# Side-chain preferences of a nanobody designed against a PqqD family protein

The target is a PqqD family protein from a Planctomycetaceae bacterium, possibly a single domain of it.

Target sequence: MSSATAAANASMVPSTQRPIPLERRNDLVVKRIEYKGISSYVIKDPVGLKYHRLQQEQYRTLELLDGVRSLDDIKTELQRLFPALHFTLPDVQHLITDFHNKGLV

The starting binder, a 117-residue nanobody, is numbered sequentially rather than by an antibody scheme.

Starting sequence: QVQLQESGGGLVQPGGSLRLSCAASGSISSMDVNGWYRQAPGKQRELVAAIRSDGSTGYADSVKGRFTISRDNAKNTVYLQMNSLKPEDTAVYYCTALRLSGFEDYWGQGTQVTVSS

Folding the sequences together gives this model.
């Protein structure tokens, strides 16, 4: 059975392999800040008039939310990008929940 | 569990309007996100619109200003108002719901929208 179809018959695969209906907002303004060799990202929300500071791996997680990637897809890419770190599905889920609560997605 | 059922699809001329409905068999007020995807032949599914529990919305750039997502918690129904329809809007439209706690998602079976002269 190949990709199992476009729908992938959503009932046939785990929820961690289905698309997440959340996407990084395209109106966010991002500035990379480096201090003593450590990079972080300041996200300006022009609608909420708020600033958020994200570590590098958190920022990459936000960028991977595109309405197409699944939880598993995001975890896999994060592990590729940051091989010295360990990511679990709950870690990624908690980050996404945090972005949602902050209004960044 | 929650079951989602789309309706309101059909054939419409360019410039026309359609309203899609997504009726839920259970409470949608507990969902963190309700959304609409579409999939045209030979293409990947695309997130078209999403609405959060606080009422805030997001749209794909290709539909901004033309499509409006809304939710009626009393009717357990999510809507997608589609105005100024174009042939490129032709697709099967799927509604979805996500509860972030436990990462529980639900999907409808899809409804066909065809925009053609």
């Amino acid at each position: 059975m190949s990709s199992a179809t476009a729908a992938a018959n959503a009932s046939m695969v785990p929820s961690t392999q289905r698309p997440i209906p959340l996407e990084r907002r395209n109106d966010l303004v991002v500035k990379r800040i480096e201090y003593k060799g450590i990079s972080s990202y300041v996200i300006k929300d022009p609608v909420g008039l708020k600033y958020h500071r994200l570590q590098q791996e958190q920022y990459r997680t936000l960028e991977l939310l595109d309405g197409v990637r699944s939880l598993d897809d995001i975890k896999t890419e994060l592990q590729r990008l940051f091989p010295a770190l360990h990511f679990t599905l709950p870690d990624v889920q908690h980050l996404i929940t945090d972005f949602h609560n902050k209004g960044l997605v | 569990q929650v079951q989602l059922q789309e309706s309101g699809g059909g054939l419409v001329q360019p410039g026309g309007s359609l309203r899609l409905s997504c009726a839920a068999s259970g409470s949608i007020s507990s969902m963190d996100v309700n959304g609409w995807y579409r999939q045209a032949p030979g293409k990947q599914r695309e997130l078209v619109a999403a609405i959060r529990s606080d009422g805030s919305t997001g749209y794909a750039d290709s539909v901004k200003g033309r499509f409006t997502i809304s939710r009626d918690n009393a009717k357990n129904t999510v809507y997608l108002q589609m105005n100024s329809l174009k042939p490129e809007d032709t697709a099967v439209y799927y509604c979805t719901a996500l509860r972030l706690s436990g990462f529980e998602d639900y999907w409808g079976q899809g409804t066909q929208v065809t925009v053609s002269s």

The site combines a target loop, Arg18 to Leu22, with helical residues including Ser15, Leu71, Gln93 and His100. The binder's framework covers the loop, while its CDR3 reaches both loop and helices. All structures and changes in binding are computational predictions, not measurements. Each mutant is made from, and compared with, the best design so far, called the template.

## 1. D32Y+S101I

The D32Y+S101I mutant is predicted to bind far less tightly than the template. In the template, CDR1 Asp32 rests against target His100, and CDR3 Ser101 grazes target Gln93. Both replacements add bulk, but the mutant has no reliable pose from which to judge their fit.

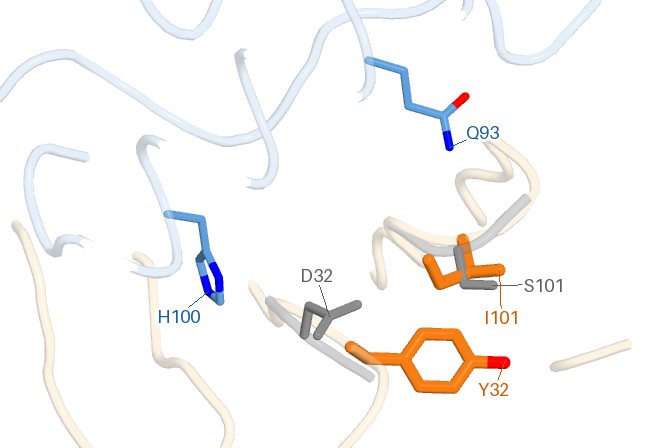
D32Y+S101I overlaid on the template pose near target Gln93 and His100, with old side chains gray, new ones orange and target residues blue. Here and below, any dashes link polar atoms that lie close in one sampled model; the text counts only contacts that most of the models share.

## 2. D32E+V33L

In the D32E+V33L mutant, the binder's predicted hold on the target is much weaker. Both CDR1 side chains grow longer, including Val33, which sits on target Pro21 and Leu22. Crowding is conceivable, although no dependable pose emerges to show it.

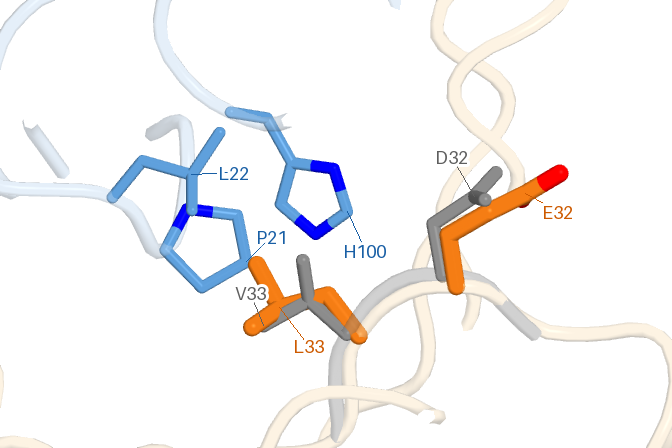
D32E+V33L overlaid on the template pose, with target Pro21, Leu22 and His100.

## 3. L98A+D105N

L98A+D105N is expected to be a much weaker binder than the template. In CDR3, alanine shortens the side chain covering target Pro21, and asparagine removes the charge that pairs with target Arg18. The pose becomes uncertain, and the two effects cannot be separated.

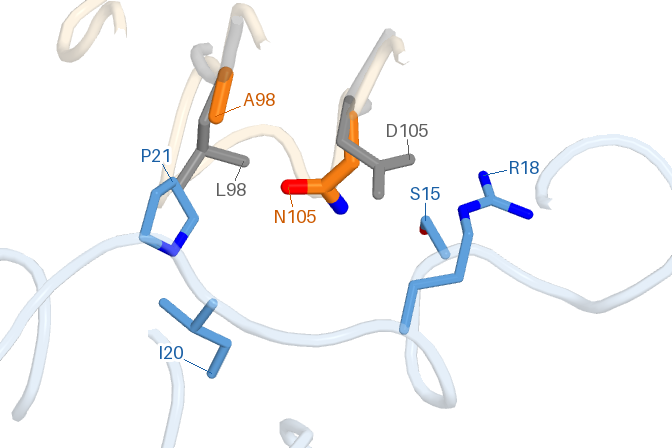
L98A+D105N overlaid on the template pose, with target Ser15, Arg18 and Pro21.

## 4. L100N+F103L

According to the model, L100N+F103L likely diminishes binding greatly. CDR3 Leu100 ordinarily lies against target His100, and Phe103 against target Ile20, Leu71 and Gln93. Both mutations reduce nonpolar surface, which may explain why the mutant finds no convincing placement.

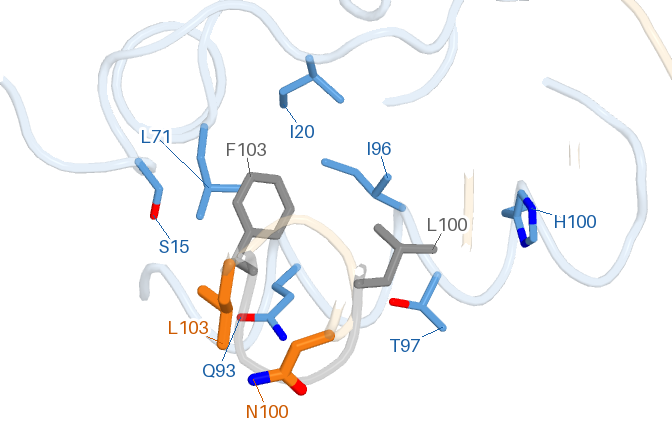
L100N+F103L overlaid on the template pose, with target Ile20, Leu71, Gln93 and His100.

## 5. L100H+D105N

The expectation is that L100H+D105N weakens binding severely. A polar ring replaces the leucine beside target His100, and the binder again loses its charge opposite target Arg18. No trustworthy pose results, and either mutation could be responsible.

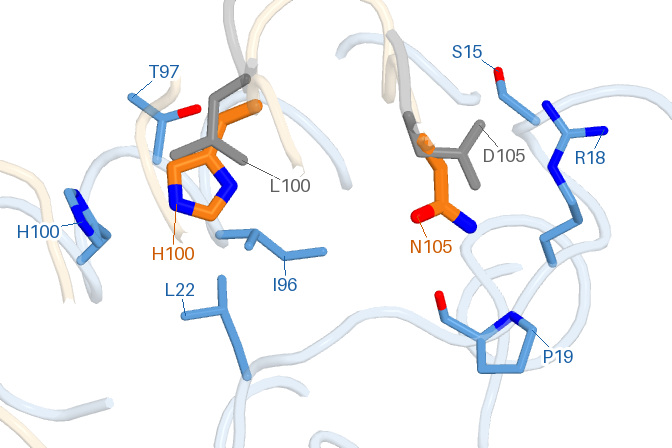
L100H+D105N overlaid on the template pose, with target Ser15, Arg18 and His100.

## 6. L98F+F103V

The modelled complex with L98F+F103V is far less tight than the template's. The binder gains a ring over target Pro21 and loses the one that reaches target Ile20 and Leu71. The pose is unresolved, suggesting that hydrophobic side chains here also need the appropriate size and shape.

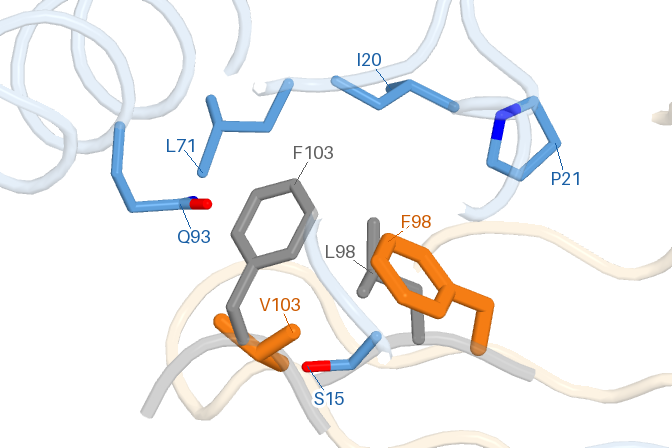
L98F+F103V with target Ile20, Pro21, Leu71 and Gln93.

## 7. L98P+L100Y

With L98P+L100Y, the computed hold on the target is much weaker. The leucines facing target Pro21 and His100 both disappear. Proline restricts the backbone and tyrosine needs more room, so either might disturb CDR3, but the placement is too uncertain to tell.

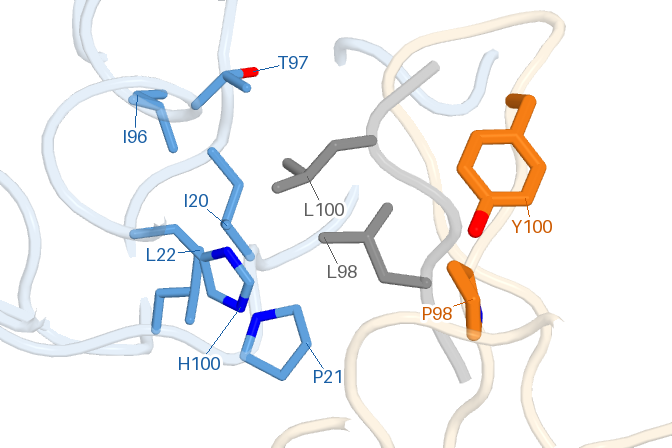
L98P+L100Y overlaid on the template pose, with target Pro21, Leu22 and His100.

## 8. S101G+F103Y

As a variant of the template, S101G+F103Y is predicted to be a far weaker binder. Glycine may loosen CDR3, while tyrosine adds a hydroxyl to the ring beside target Ile20 and Leu71. No reliable pose distinguishes these possibilities, and the starting design remains the template.

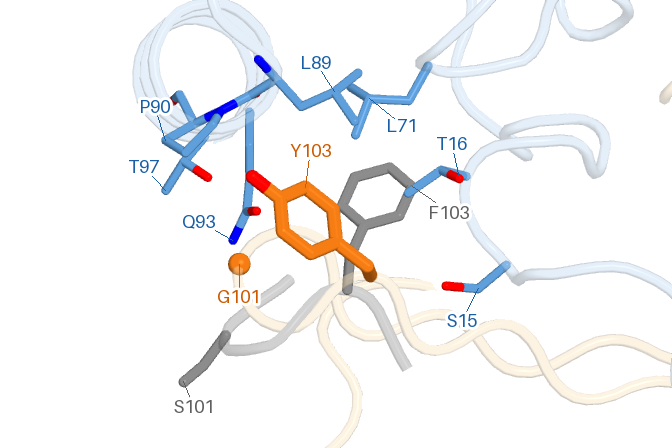
S101G+F103Y overlaid on the template pose, with target Ser15, Leu71 and Gln93.

## 9. G58R+S101R

The model indicates that G58R+S101R likely enhances binding, and this mutant becomes the template. The contacts hardly explain why. In CDR2, Gly58 had no stable partner, and Arg58 approaches the like charge of target Arg25. Arg101 gives up serine's marginal contact with target Gln93. The only added packing is between framework Trp107 and target Arg18.

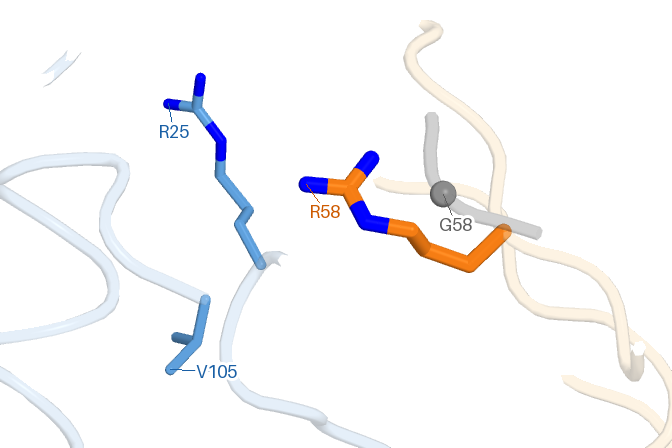
G58R with target Arg25 and Val105.

## 10. D105L

D105L is expected to strengthen binding, and it is carried forward. Binder Asp105 touched target Ser15 and formed a salt bridge with Arg18. Leu105 instead lies against target Arg18, Ile20 and Pro21, while its backbone hydrogen-bonds to Ser15 and Arg18. Nearby, binder Leu98 gains target Leu22, although Thr96 leaves Pro21.

This single mutation shows that the salt bridge is dispensable in the model. An exposed ion pair competes with water, and covering the loop's nonpolar surface while forming backbone hydrogen bonds is probably worth more.

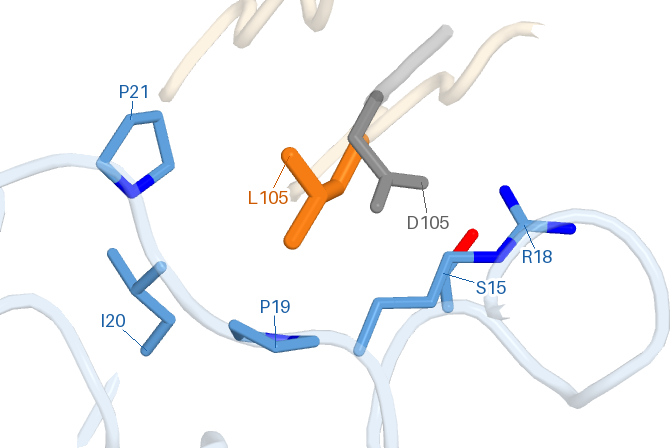
D105L with target Ser15, Arg18, Ile20 and Pro21.

## 11. R52Y+R58S

The R52Y+R58S mutant is predicted to bind less tightly than the template. There, CDR2 Arg52 hydrogen-bonds to the backbone of target Val105, whereas Tyr52 only brushes target Leu22. Ser58 loses arginine's light contacts with target Arg24 to Asn26. Binder Leu105 also loses its backbone hydrogen bonds, so the cost may extend beyond CDR2.

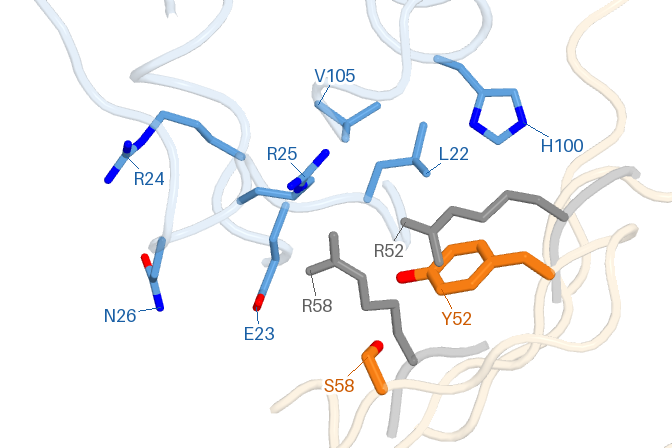
R52Y+R58S with target Leu22, Arg25 and Val105.

## 12. L98S+L105G

In the L98S+L105G mutant, the binder's modelled hold is much weaker, and no credible pose remains. The two leucines together cover target Arg18 and Ile20 to Leu22. Serine and glycine offer little nonpolar surface, which plausibly leaves this loop uncovered.

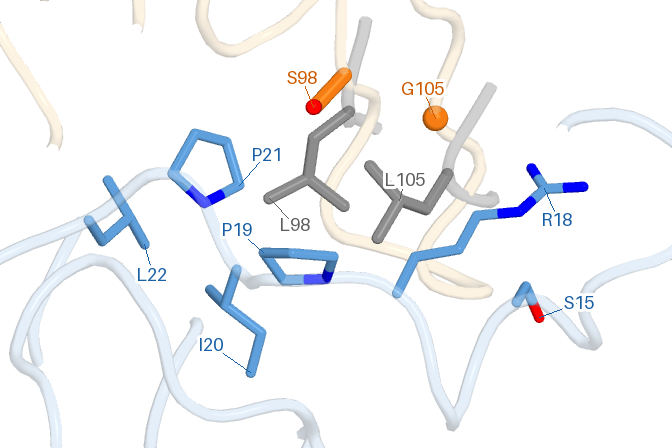
L98S+L105G with target Arg18, Ile20, Pro21 and Leu22.

## 13. R52Y+F103W

R52Y+F103W is predicted to be a stronger binder and becomes the template. Binder Trp103 keeps phenylalanine's contacts with target Ile20, Leu71 and Gln93 and extends to Ser15, Thr16 and Ile96. It also hydrogen-bonds to the Ser15 backbone, as an indole can and a phenyl ring cannot.

Binder Tyr52 preserves arginine's bond to the target Val105 backbone and adds packing against target Leu22, His100 and Val105. Binder Arg58 now bonds to that backbone too. Tyrosine fitted poorly alongside Ser58 and Phe103, so its value appears to depend on context, and neither mutation can take sole credit.

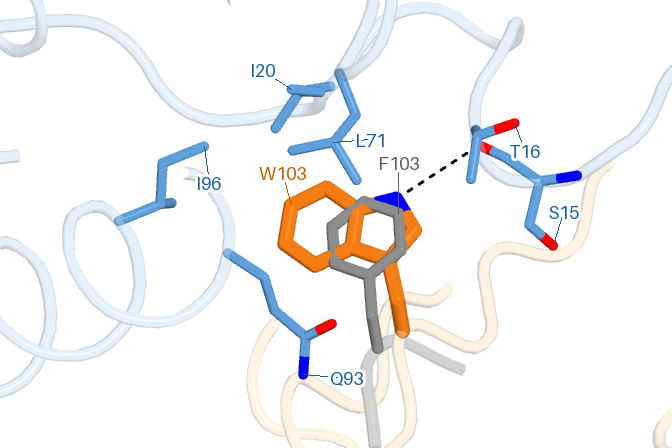
F103W with target Ser15, Thr16, Ile20, Leu71, Gln93 and Ile96.

## 14. D32Y+L105V

By the model's account, D32Y+L105V likely diminishes binding. Where Asp32 only skimmed target His100, Tyr32 hydrogen-bonds to it and also reaches target Leu22 and Val105. The binder's own Val105 retains leucine's partners. However, the pose shifts, pulling binder Val33 off target Pro21 and Leu22, and Tyr37 off Pro19. These losses may outweigh the gains, which include a salt bridge from binder Arg58 to target Glu23.

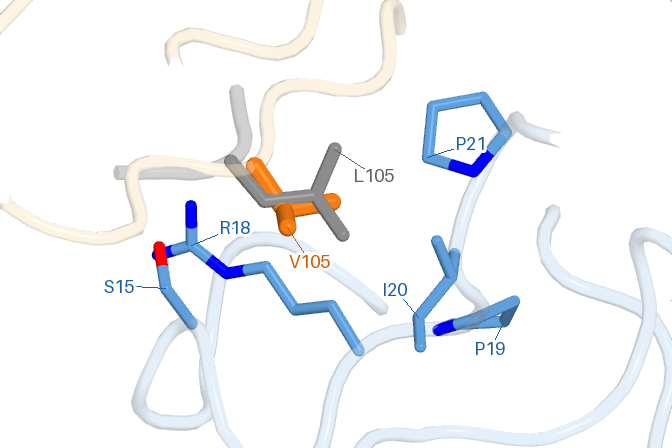
L105V with target Ser15, Arg18 and Pro21.

## 15. Y52F+W103M

The prediction is that Y52F+W103M weakens binding greatly. Lacking the hydroxyl, binder Phe52 loses the bond to target Val105 and the contact with His100. Met103 still meets target Ile20, Leu71 and Gln93, but not Ser15, Thr16 or Ile96. Binder Leu100 also loses its backbone bond to target Gln93. Both replacements remain hydrophobic, suggesting that reach and hydrogen bonding matter as well.

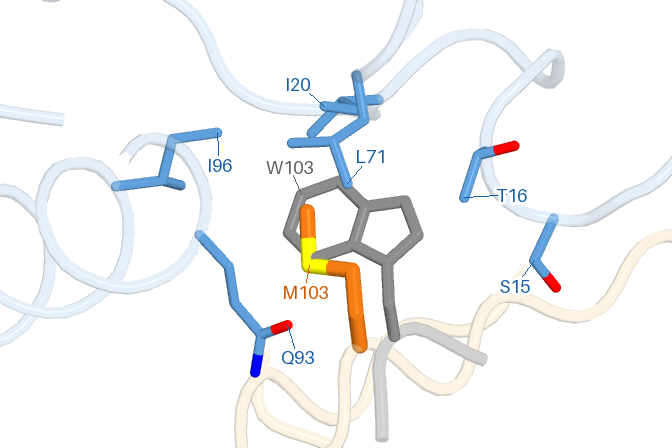
W103M with target Ser15, Ile20, Leu71 and Ile96.

## 16. V33I+L105V

The V33I+L105V mutant is computed to bind about as tightly as the template, which is retained. Binder Ile33 keeps target Leu22 but exchanges Pro21 for His100, and valine again preserves the contacts of binder Leu105. As the pose shifts, framework Tyr37 trades backbone bonds with target Ile20 and Gly67 for one with Leu22. Valine thus seems tolerable at binder position 105, which tentatively implicates D32Y in its earlier pairing.

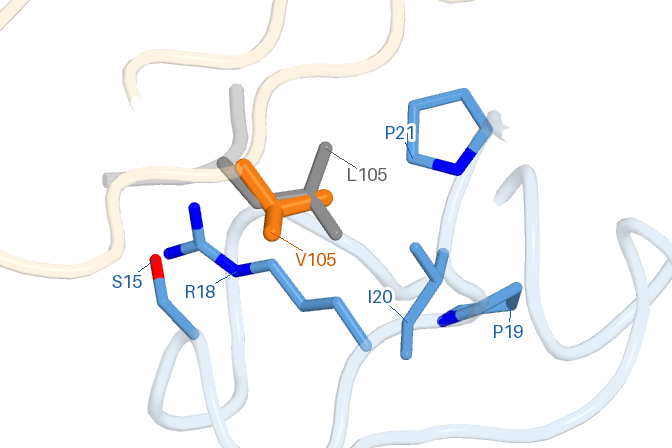
L105V with target Arg18, Ile20 and Pro21.

## The final design

The best design overall carries R52Y+G58R+S101R+F103W+D105L. It has a confidently modelled interface and is predicted to bind far better than the starting nanobody.

Final sequence: QVQLQESGGGLVQPGGSLRLSCAASGSISSMDVNGWYRQAPGKQRELVAAIYSDGSTRYADSVKGRFTISRDNAKNTVYLQMNSLKPEDTAVYYCTALRLRGWELYWGQGTQVTVSS

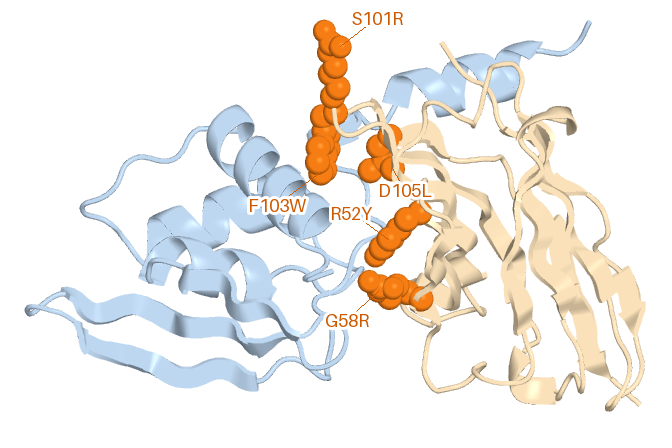
The final complex, with the target pale blue, the binder pale orange and the side chains that differ from the start as orange spheres.

## What the target wants from a binder

The predictions favor nonpolar cover for the target loop from Arg18 to Leu22, supplied by binder Val33, Tyr37, Leu47, Leu98, Leu105 and Trp107. The clearest preference is for leucine over aspartate at binder position 105, despite the neighbouring target arginine.

Against the helices, the model favors a large aromatic hydrogen-bond donor at binder position 103, with Leu100 retained beside target Thr97 and His100. Near target Val105, it favors binder Tyr52 accompanied by Arg58, both bonding to the target backbone. Binder Arg101 has no evident interface role.

Although these warnings come from paired mutations, the predictions argue against small or polar replacements for the CDR3 leucines, smaller side chains at binder position 103, removing the Tyr52 hydroxyl, and added bulk at binder position 32.